A binder for this halobacterial restriction endonuclease had to displace water from an uneven surface, where proline-rich loops, exposed tyrosines and charged side chains lie close together. Every structure and outcome here reflects a computational prediction of the interface rather than a lab measurement.

Target: MRNDHTDKTIESPKNEPAPTPLISAADIPIADRPTVHIPEKRVYPLSEHARRIAETWSGTPTDHLTGLLGEDGVAKRLGIAEQLDVEVYTDGGDGGTDLRYRGTTIDVKTVGRHRSDPDLTVDAYSPLNADYYALASRIGETDIRLIGYAPRDFVANASTFRYEDRPYHCVEQEYLFPFL

Starting design, a 93-residue helical minibinder: MKKFKKLKKEKNKSEFIAKVYKKVFQFIVDLYKSNHDELLKIAANGEKFKKAEKIFEELAEFVVEKLEKGEDFEKVKKEGMKKAEELLKKLKE

This is the structural model for those sequences.
């Protein structure tokens, strides 16, 4: 249960059913979802970076750290962790970073501590710029669980809802490809 | 009706059905895991992605049929994985 104090309004239904994968993220038991451990020695510099981002941009240091950990976990799983070492050293301005993987871009959306893994939500306020959107969940302080992903077109065609007067796309886990 | 979907529905009816379902499910997981990079390369092209999913569906049916005949899972999986790799490479051309 995410937020009991806010009404959500679905503004547009899905236009046409996106193709569903043969098995989806919803079919993968939580215990079988890959989990990436981020060593505490890595968490410390990411936490410092998150505090700097929060001084300039909206969001709490905790929200920014959760996002950085998610990106780090996905990058490590994909064997591209070096991209984030460069990003951390060169990023002077914002906290959003698309990963580049084999000629595509991946925007990682990470949710904080939850009792169960949520669906993918993506801000619909701005244009969708990544080729793919990956969903991760932060487990405890240092673990990232990989849930699933969707191509940009799946996200664009997903149902939308409003939260605090901002629109969001929502791709349910049954429409996410499993991130294995 | 596709055999994998039938197995999914009926997995609680017998230990044999549950065992076959578990193996085919593992095969499909391995398909996605081993071919992740290729799927990402073609997923922005909806037509190619639909074809890739159909390939996986047909291979899952192949595995179901072989396991129902009592063939060795590791041998059948290796054959299915090789076929998937070859067919997906053709799609990105």
């Amino acid at each position: 249960m995410r937020n009991d104090h806010t009404d959500k309004t679905i503004e547009s239904p899905k236009n046409e059913p996106a193709p569903t994968p043969l098995i989806s993220a919803a079919d993968i038991p939580i215990a079988d979802r890959p989990t990436v451990h981020i060593p505490e020695k890595r968490v410390y510099p990411l936490s410092e970076h998150a505090r700097r981002i929060a001084e300039t941009w909206s969001g709490t240091p905790t929200d920014h750290l959760t996002g950085l950990l998610g990106e780090d976990g996905v990058a490590k799983r994909l064997g591209i962790a070096e991209q984030l070492d460069v990003e951390v050293y060169t990023d002077g301005g914002d906290g959003g970073t698309d990963l580049r993987y084999r000629g595509t871009t991946i925007d990682v959306k990470t949710v904080g501590r939850h009792r169960s893994d949520p669906d993918l939500t993506v801000d619909a306020y701005s244009p969708l710029n990544a080729d793919y959107y990956a969903l991760a969940s932060r487990i405890g302080e240092t673990d990232i669980r990989l849930i699933g992903y969707a191509p940009r077109d799946f996200v664009a065609n997903a149902s939308t809802f409003r939260y605090e007067d901002r629109p969001y796309h929502c791709v349910e886990q049954e429409y996410l490809f499993p991130f294995l | 009706m596709k055999k994998f979907k039938k197995l999914k529905k009926e997995k609680n009816k017998s230990e044999f059905i549950a065992k076959v379902y578990k193996k085919v499910f593992q095969f499909i997981v391995d398909l996605y895991k081993s071919n992740h990079d290729e799927l990402l390369k073609i997923a922005a092209n909806g037509e190619k992605f639909k074809k890739a999913e159909k390939i996986f569906e047909e291979l899952a049916e192949f595995v179901v049929e072989k396991l129902e005949k009592g063939e060795d899972f590791e041998k059948v999986k290796k054959e299915g994985m090789k076929k998937a790799e070859e067919l997906l490479k053709k799609l990105k051309e």

Each mutant was made from the reference, meaning the best design so far, and edited positions always belong to the binder.

The first mutant was A44→K + F56→Y. A44 had grazed target Y132 and D153, and F56 had grazed target L22. It was predicted to perform on a par with the reference. K44 gained contacts including a salt bridge to target D131, perhaps too exposed to water to add much, while Y56 stayed peripheral.

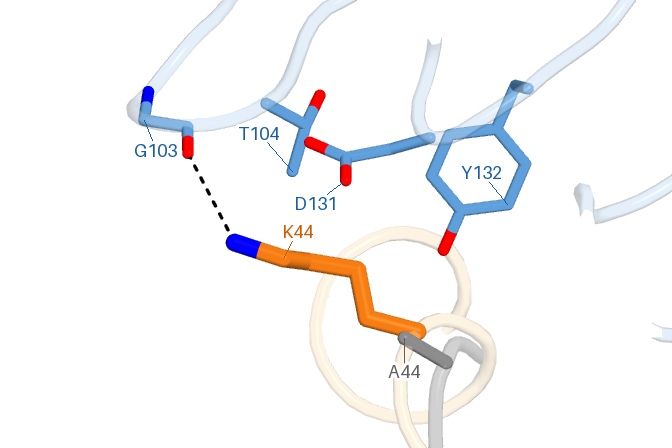
A44→K near target G103, T104, D131 and Y132, with the old side chain gray, the new one orange and target residues blue. Throughout, dashed lines are the polar contacts of just the one model drawn; the description keeps to bonds found in a majority of the models.

Next came Y32→K + K33→N. Y32 had hydrogen-bonded to the target's L22 backbone and rested against I23, F177 and P178; K33 had touched target L180. In the model, this looked like a step backward. N33 still reached L180, but K32 made only a hydrogen bond to the target's I23 backbone. A charge among nonpolar groups may have hurt, though neither edit was isolated.

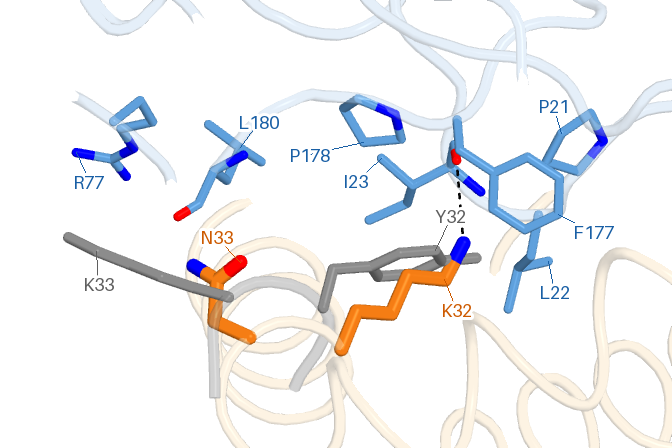
Y32→K + K33→N near target L22, I23, F177, P178 and L180.

E15→P + Y32→Q replaced the same tyrosine, plus a glutamate outside the interface. Predicted binding was about as strong as before. P15 stayed clear of the target, and Q32 bonded to its I23 backbone just as lysine had. That suggested losing the ring was not the whole explanation for the previous result.

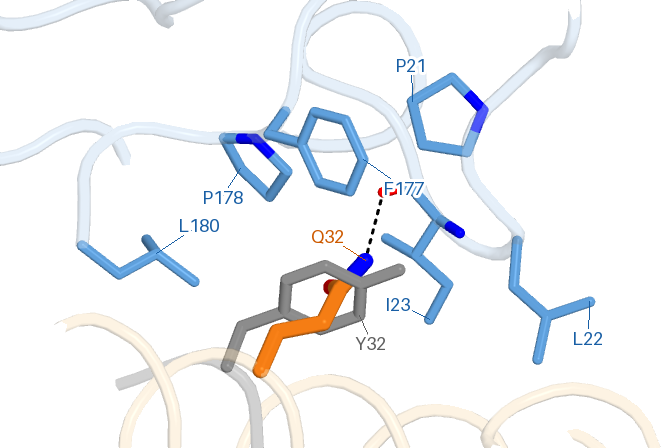
Y32→Q near target L22, I23, F177 and P178.

F4→M + A44→V changed a ring lying against target I23 and the alanine near target Y132. The computed performance was worse than the reference's. V44 reached target D131, but M4 found no lasting contact, and binder L40 and E53 lost some packing. Uncovering I23 was a plausible cause, although valine may have contributed.

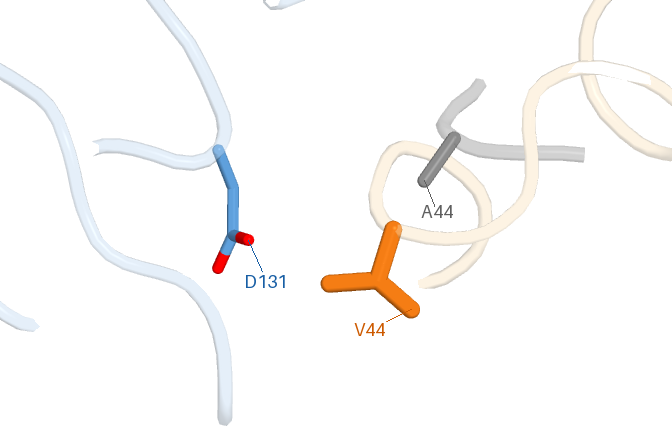
A44→V beside target D131.

Y32→L + E57→I removed the tyrosine's hydrogen bond and packing, along with a glutamate that skimmed target L22. The prediction looked like a large step backward. The binder could not be placed reliably, leaving no contacts to explain why.

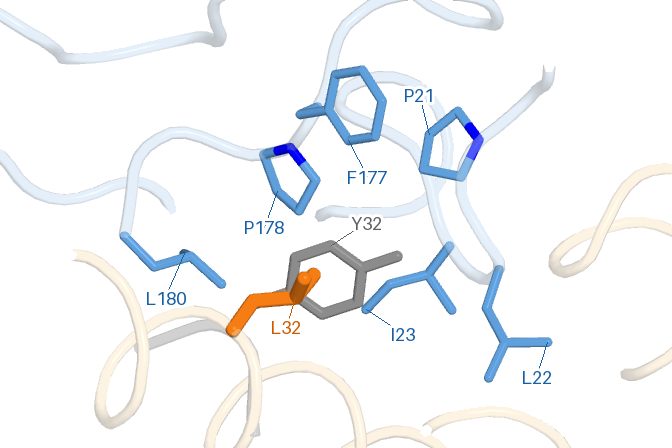
Y32→L, laid onto the earlier design's pose, near target L22, I23, F177 and P178.

A43→I enlarged a residue that had touched only target P151. This binder was predicted to bind more strongly, and it became the reference. I43 kept P151 and added target Y132, Y149 and F177, so its branched hydrocarbon probably filled space among the rings that a methyl group could not reach.

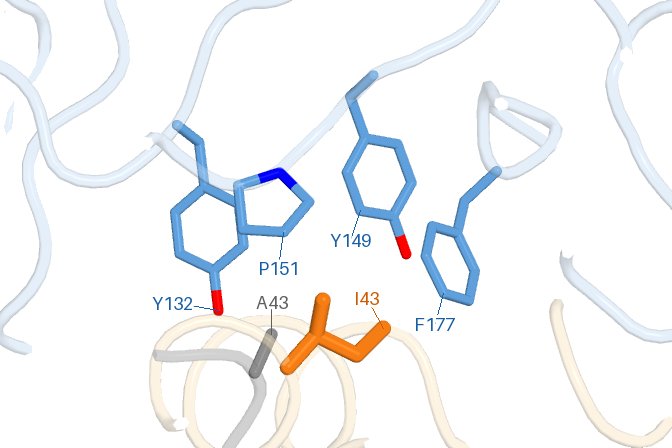
A43→I among target Y132, Y149, P151 and F177.

K41→W replaced a lysine lying along target R102. In the model, it performed about as well as the reference. The tryptophan only brushed R102, apparently finding nowhere to bury its ring.

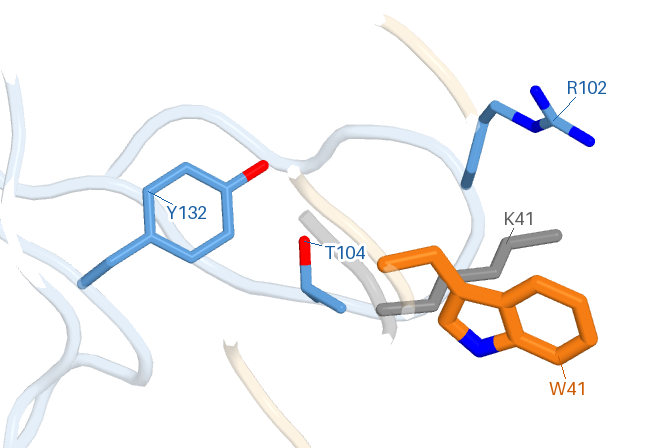
K41→W near target R102, T104 and Y132.

K5→S + I43→G shortened a lysine that grazed target L22 and removed the new isoleucine's packing. Honestly, the prediction looked like a wash. S5 made no lasting contact, but G43 and binder L39 formed backbone hydrogen bonds to target Y132, and binder A44 and F49 gained packing. That resettling may have offset the missing side chain. The reference kept I43.

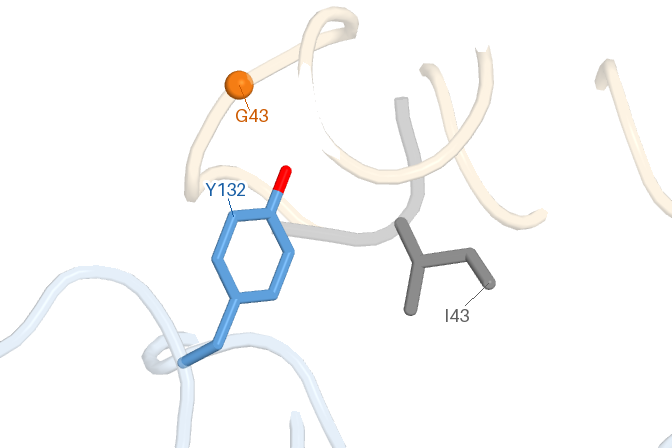
I43→G beside target Y132, with the old binder laid onto the new pose.

In L40→K + I43→F, both original residues had pressed against target Y132 and Y149, and L40 also against Y101. Predicted binding became much weaker. Neither replacement reached Y149, and F43 also lost target P151. Burying a charge among the tyrosines, crowding them with a rigid ring, or both could have been responsible.

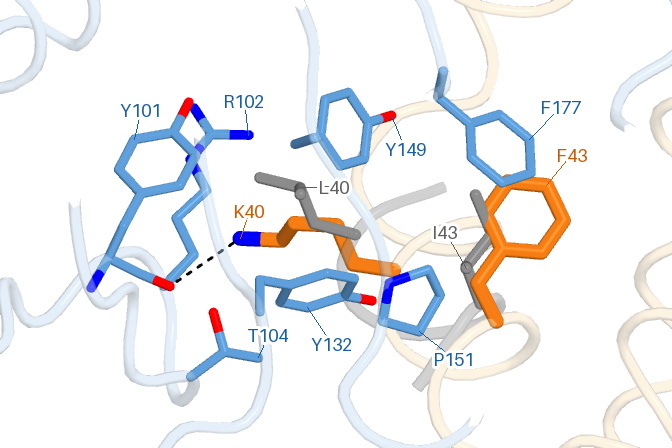
L40→K + I43→F near target Y101, Y132, Y149, P151 and F177.

Y32→L was then tried alone, in a reference whose tyrosine rested on target F177 and P178. Its modelled performance matched the reference. L32 touched target P178 and L180, apparently an adequate nonpolar substitute. This pointed to E57→I, or the pairing, in the earlier large drop, although the background now included I43.

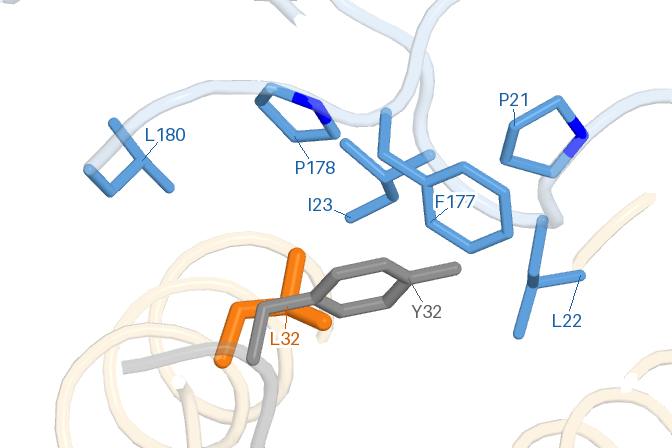
Y32→L near target F177, P178 and L180.

H36→Y altered a histidine only just within reach of target L78, Y149 and F179. The computed result looked like a draw. Y36 packed against target L78, Y101 and Y149, but the cost of partly burying its hydroxyl may have cancelled the benefit.

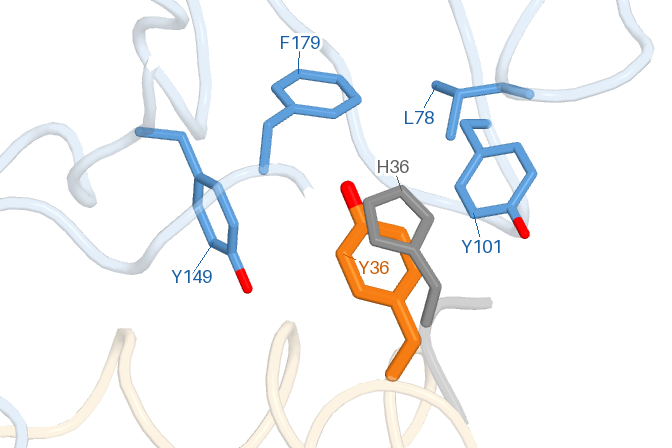
H36→Y among target L78, Y101, Y149 and F179.

F25→I + V29→W changed a ring on target I23 and D27 and a valine on target L180. The binder was expected to bind far more strongly, and both edits were carried forward. I25 kept the same partners, whereas W29 spread across target I23, I28, D32, P34 and P178 and hydrogen-bonded to the F179 backbone. The indole's broad face and NH donor offered a likely explanation, though neither edit was tested alone.

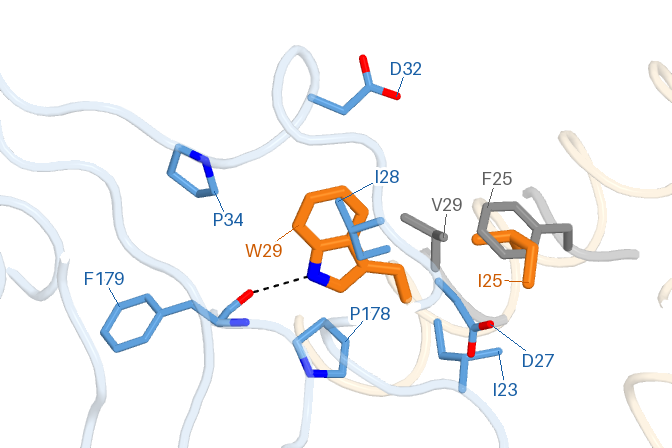
F25→I + V29→W near target I23, D27, I28, P34, P178 and F179.

L40→I + K41→W changed the leucine among the target's three tyrosines and a lysine now skimming target Y132. This form was predicted to perform far worse than the reference. Both positions kept their partners, so local contacts explained little, but binder W29 lost target P34 and its bond to F179. Since K41→W had been neutral earlier, isoleucine's branching near the backbone may have shifted the helix.

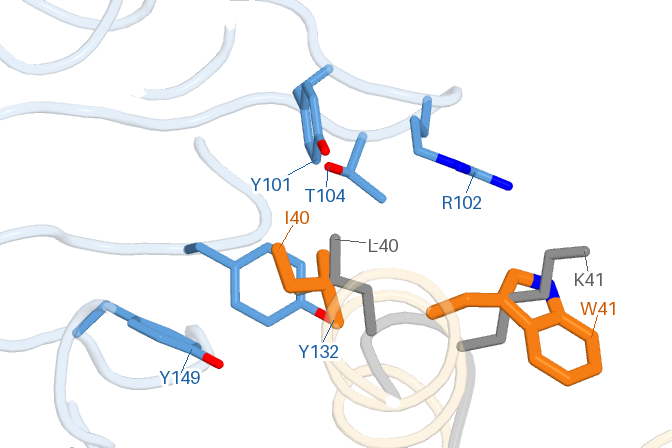
L40→I + K41→W near target Y101, R102, Y132 and Y149.

Before I28→F + H36→F, binder I28 lay on target L22 and I23, while H36 touched target L180 and hydrogen-bonded to Y101. The mutant looked like an improvement in the model and became the reference. F28 kept the same partners, and F36 nestled against target L78, Y101, Y149 and L180. A ring without tyrosine's hydroxyl may have suited that hollow, but F28 or the changed background could also explain the contrast with H36→Y.

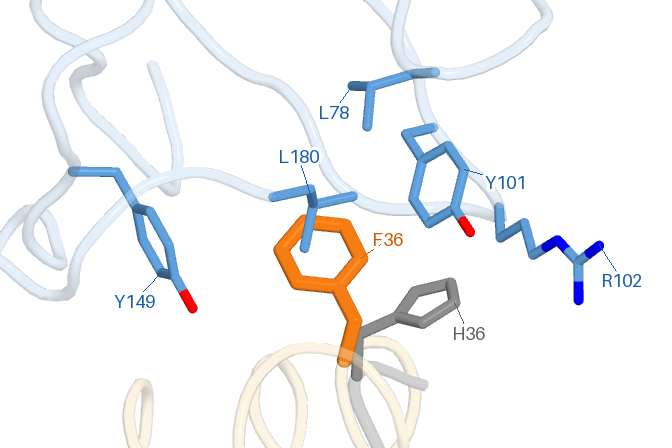
H36→F among target L78, Y101, Y149 and L180.

A44→F + F56→E followed. By now A44 touched target Y132 and bonded to it through the backbone, and F56 covered target L22 and F177. Computed binding was much weaker. F44 reached target Y101, I106 and Y132, but E56 scarcely met L22, and binder W29 and Y32 lost their bonds to the target backbone. A carboxylate probably suited the greasy patch poorly, and the bulk at 44 may also have displaced the binder.

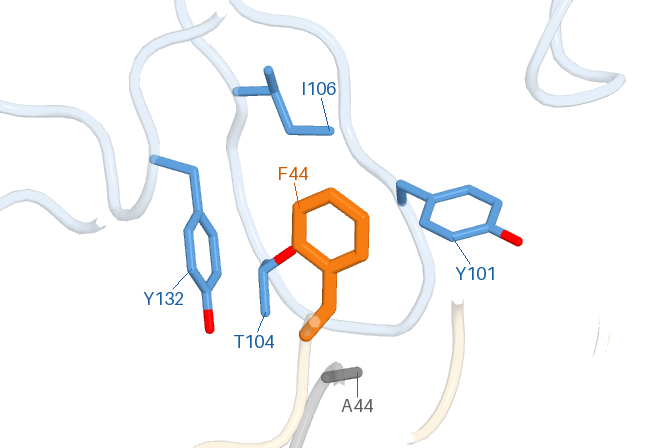
A44→F near target Y101, I106 and Y132, with the old binder laid onto the new pose.

Y32→E replaced a tyrosine that now bonded to the target's L22 and I23 backbone and lay against I23, F177 and P178. It performed far worse than the reference in the prediction. E32 touched only target L180, and binder W29 lost its hold on target P178 and F179. Given that glutamine and leucine could be tolerated, charge seemed the likeliest problem.

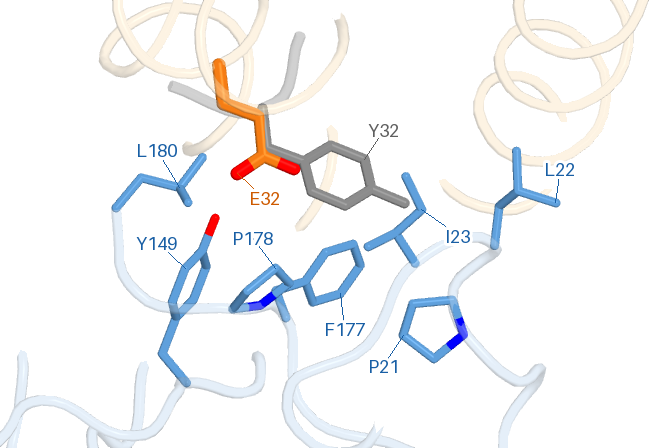
Y32→E near target L22, I23, F177, P178 and L180.

L40→I + G46→L changed the leucine on target Y101 and Y132 and a glycine grazing target P19. The modelled result looked like a big step backward. L46 reached target D153 and F154, but I40 lost Y101. Both mutants carrying I40 had thus fallen sharply, suggesting that leucine's shape mattered, although each included a second edit.

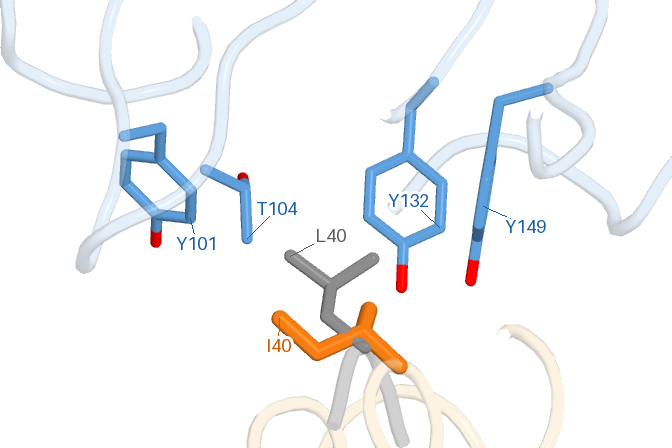
L40→I near target Y101, T104, Y132 and Y149.

The best design overall carried F25→I + I28→F + V29→W + H36→F + A43→I. It ranked far above the start, with a confidently predicted interface.

Final sequence: MKKFKKLKKEKNKSEFIAKVYKKVIQFFWDLYKSNFDELLKIIANGEKFKKAEKIFEELAEFVVEKLEKGEDFEKVKKEGMKKAEELLKKLKE

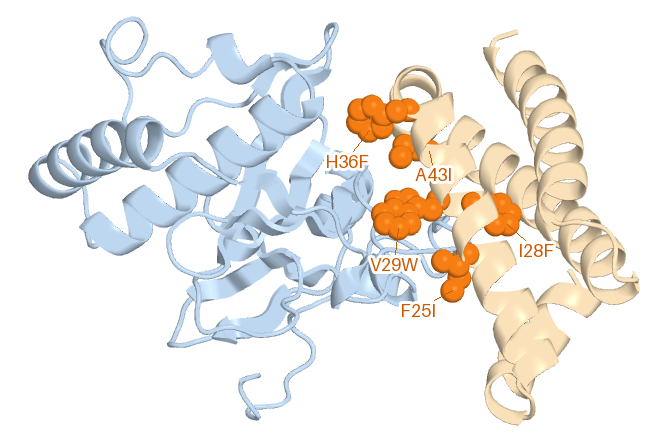
The final complex, with the target pale blue, the binder pale orange and side chains that differ from the start as orange spheres.

The predictions favored a largely nonpolar face along the binder's second helix. It carried tryptophan at 29 to span the target's P34 and P178 and bond to its backbone, phenylalanine at 36 against target L78 and Y101, and leucine at 40 and isoleucine at 43 around target Y132, although glycine at 43 was tolerated in one pairing. Binder F4, I25, F28 and F56 covered the target's L22–I23 patch. Position 32 favored an uncharged residue, with tyrosine supplying both packing and hydrogen bonds, while binder D37 paired with target R102.

The same predictions argued against charge at 32 and, less certainly because the edits were paired, against charge at 40 or 56, isoleucine at 40, and removing the ring at 4. Larger side chains at 41 and 44 brought no predicted gain in any mutant tried, even when they added contacts.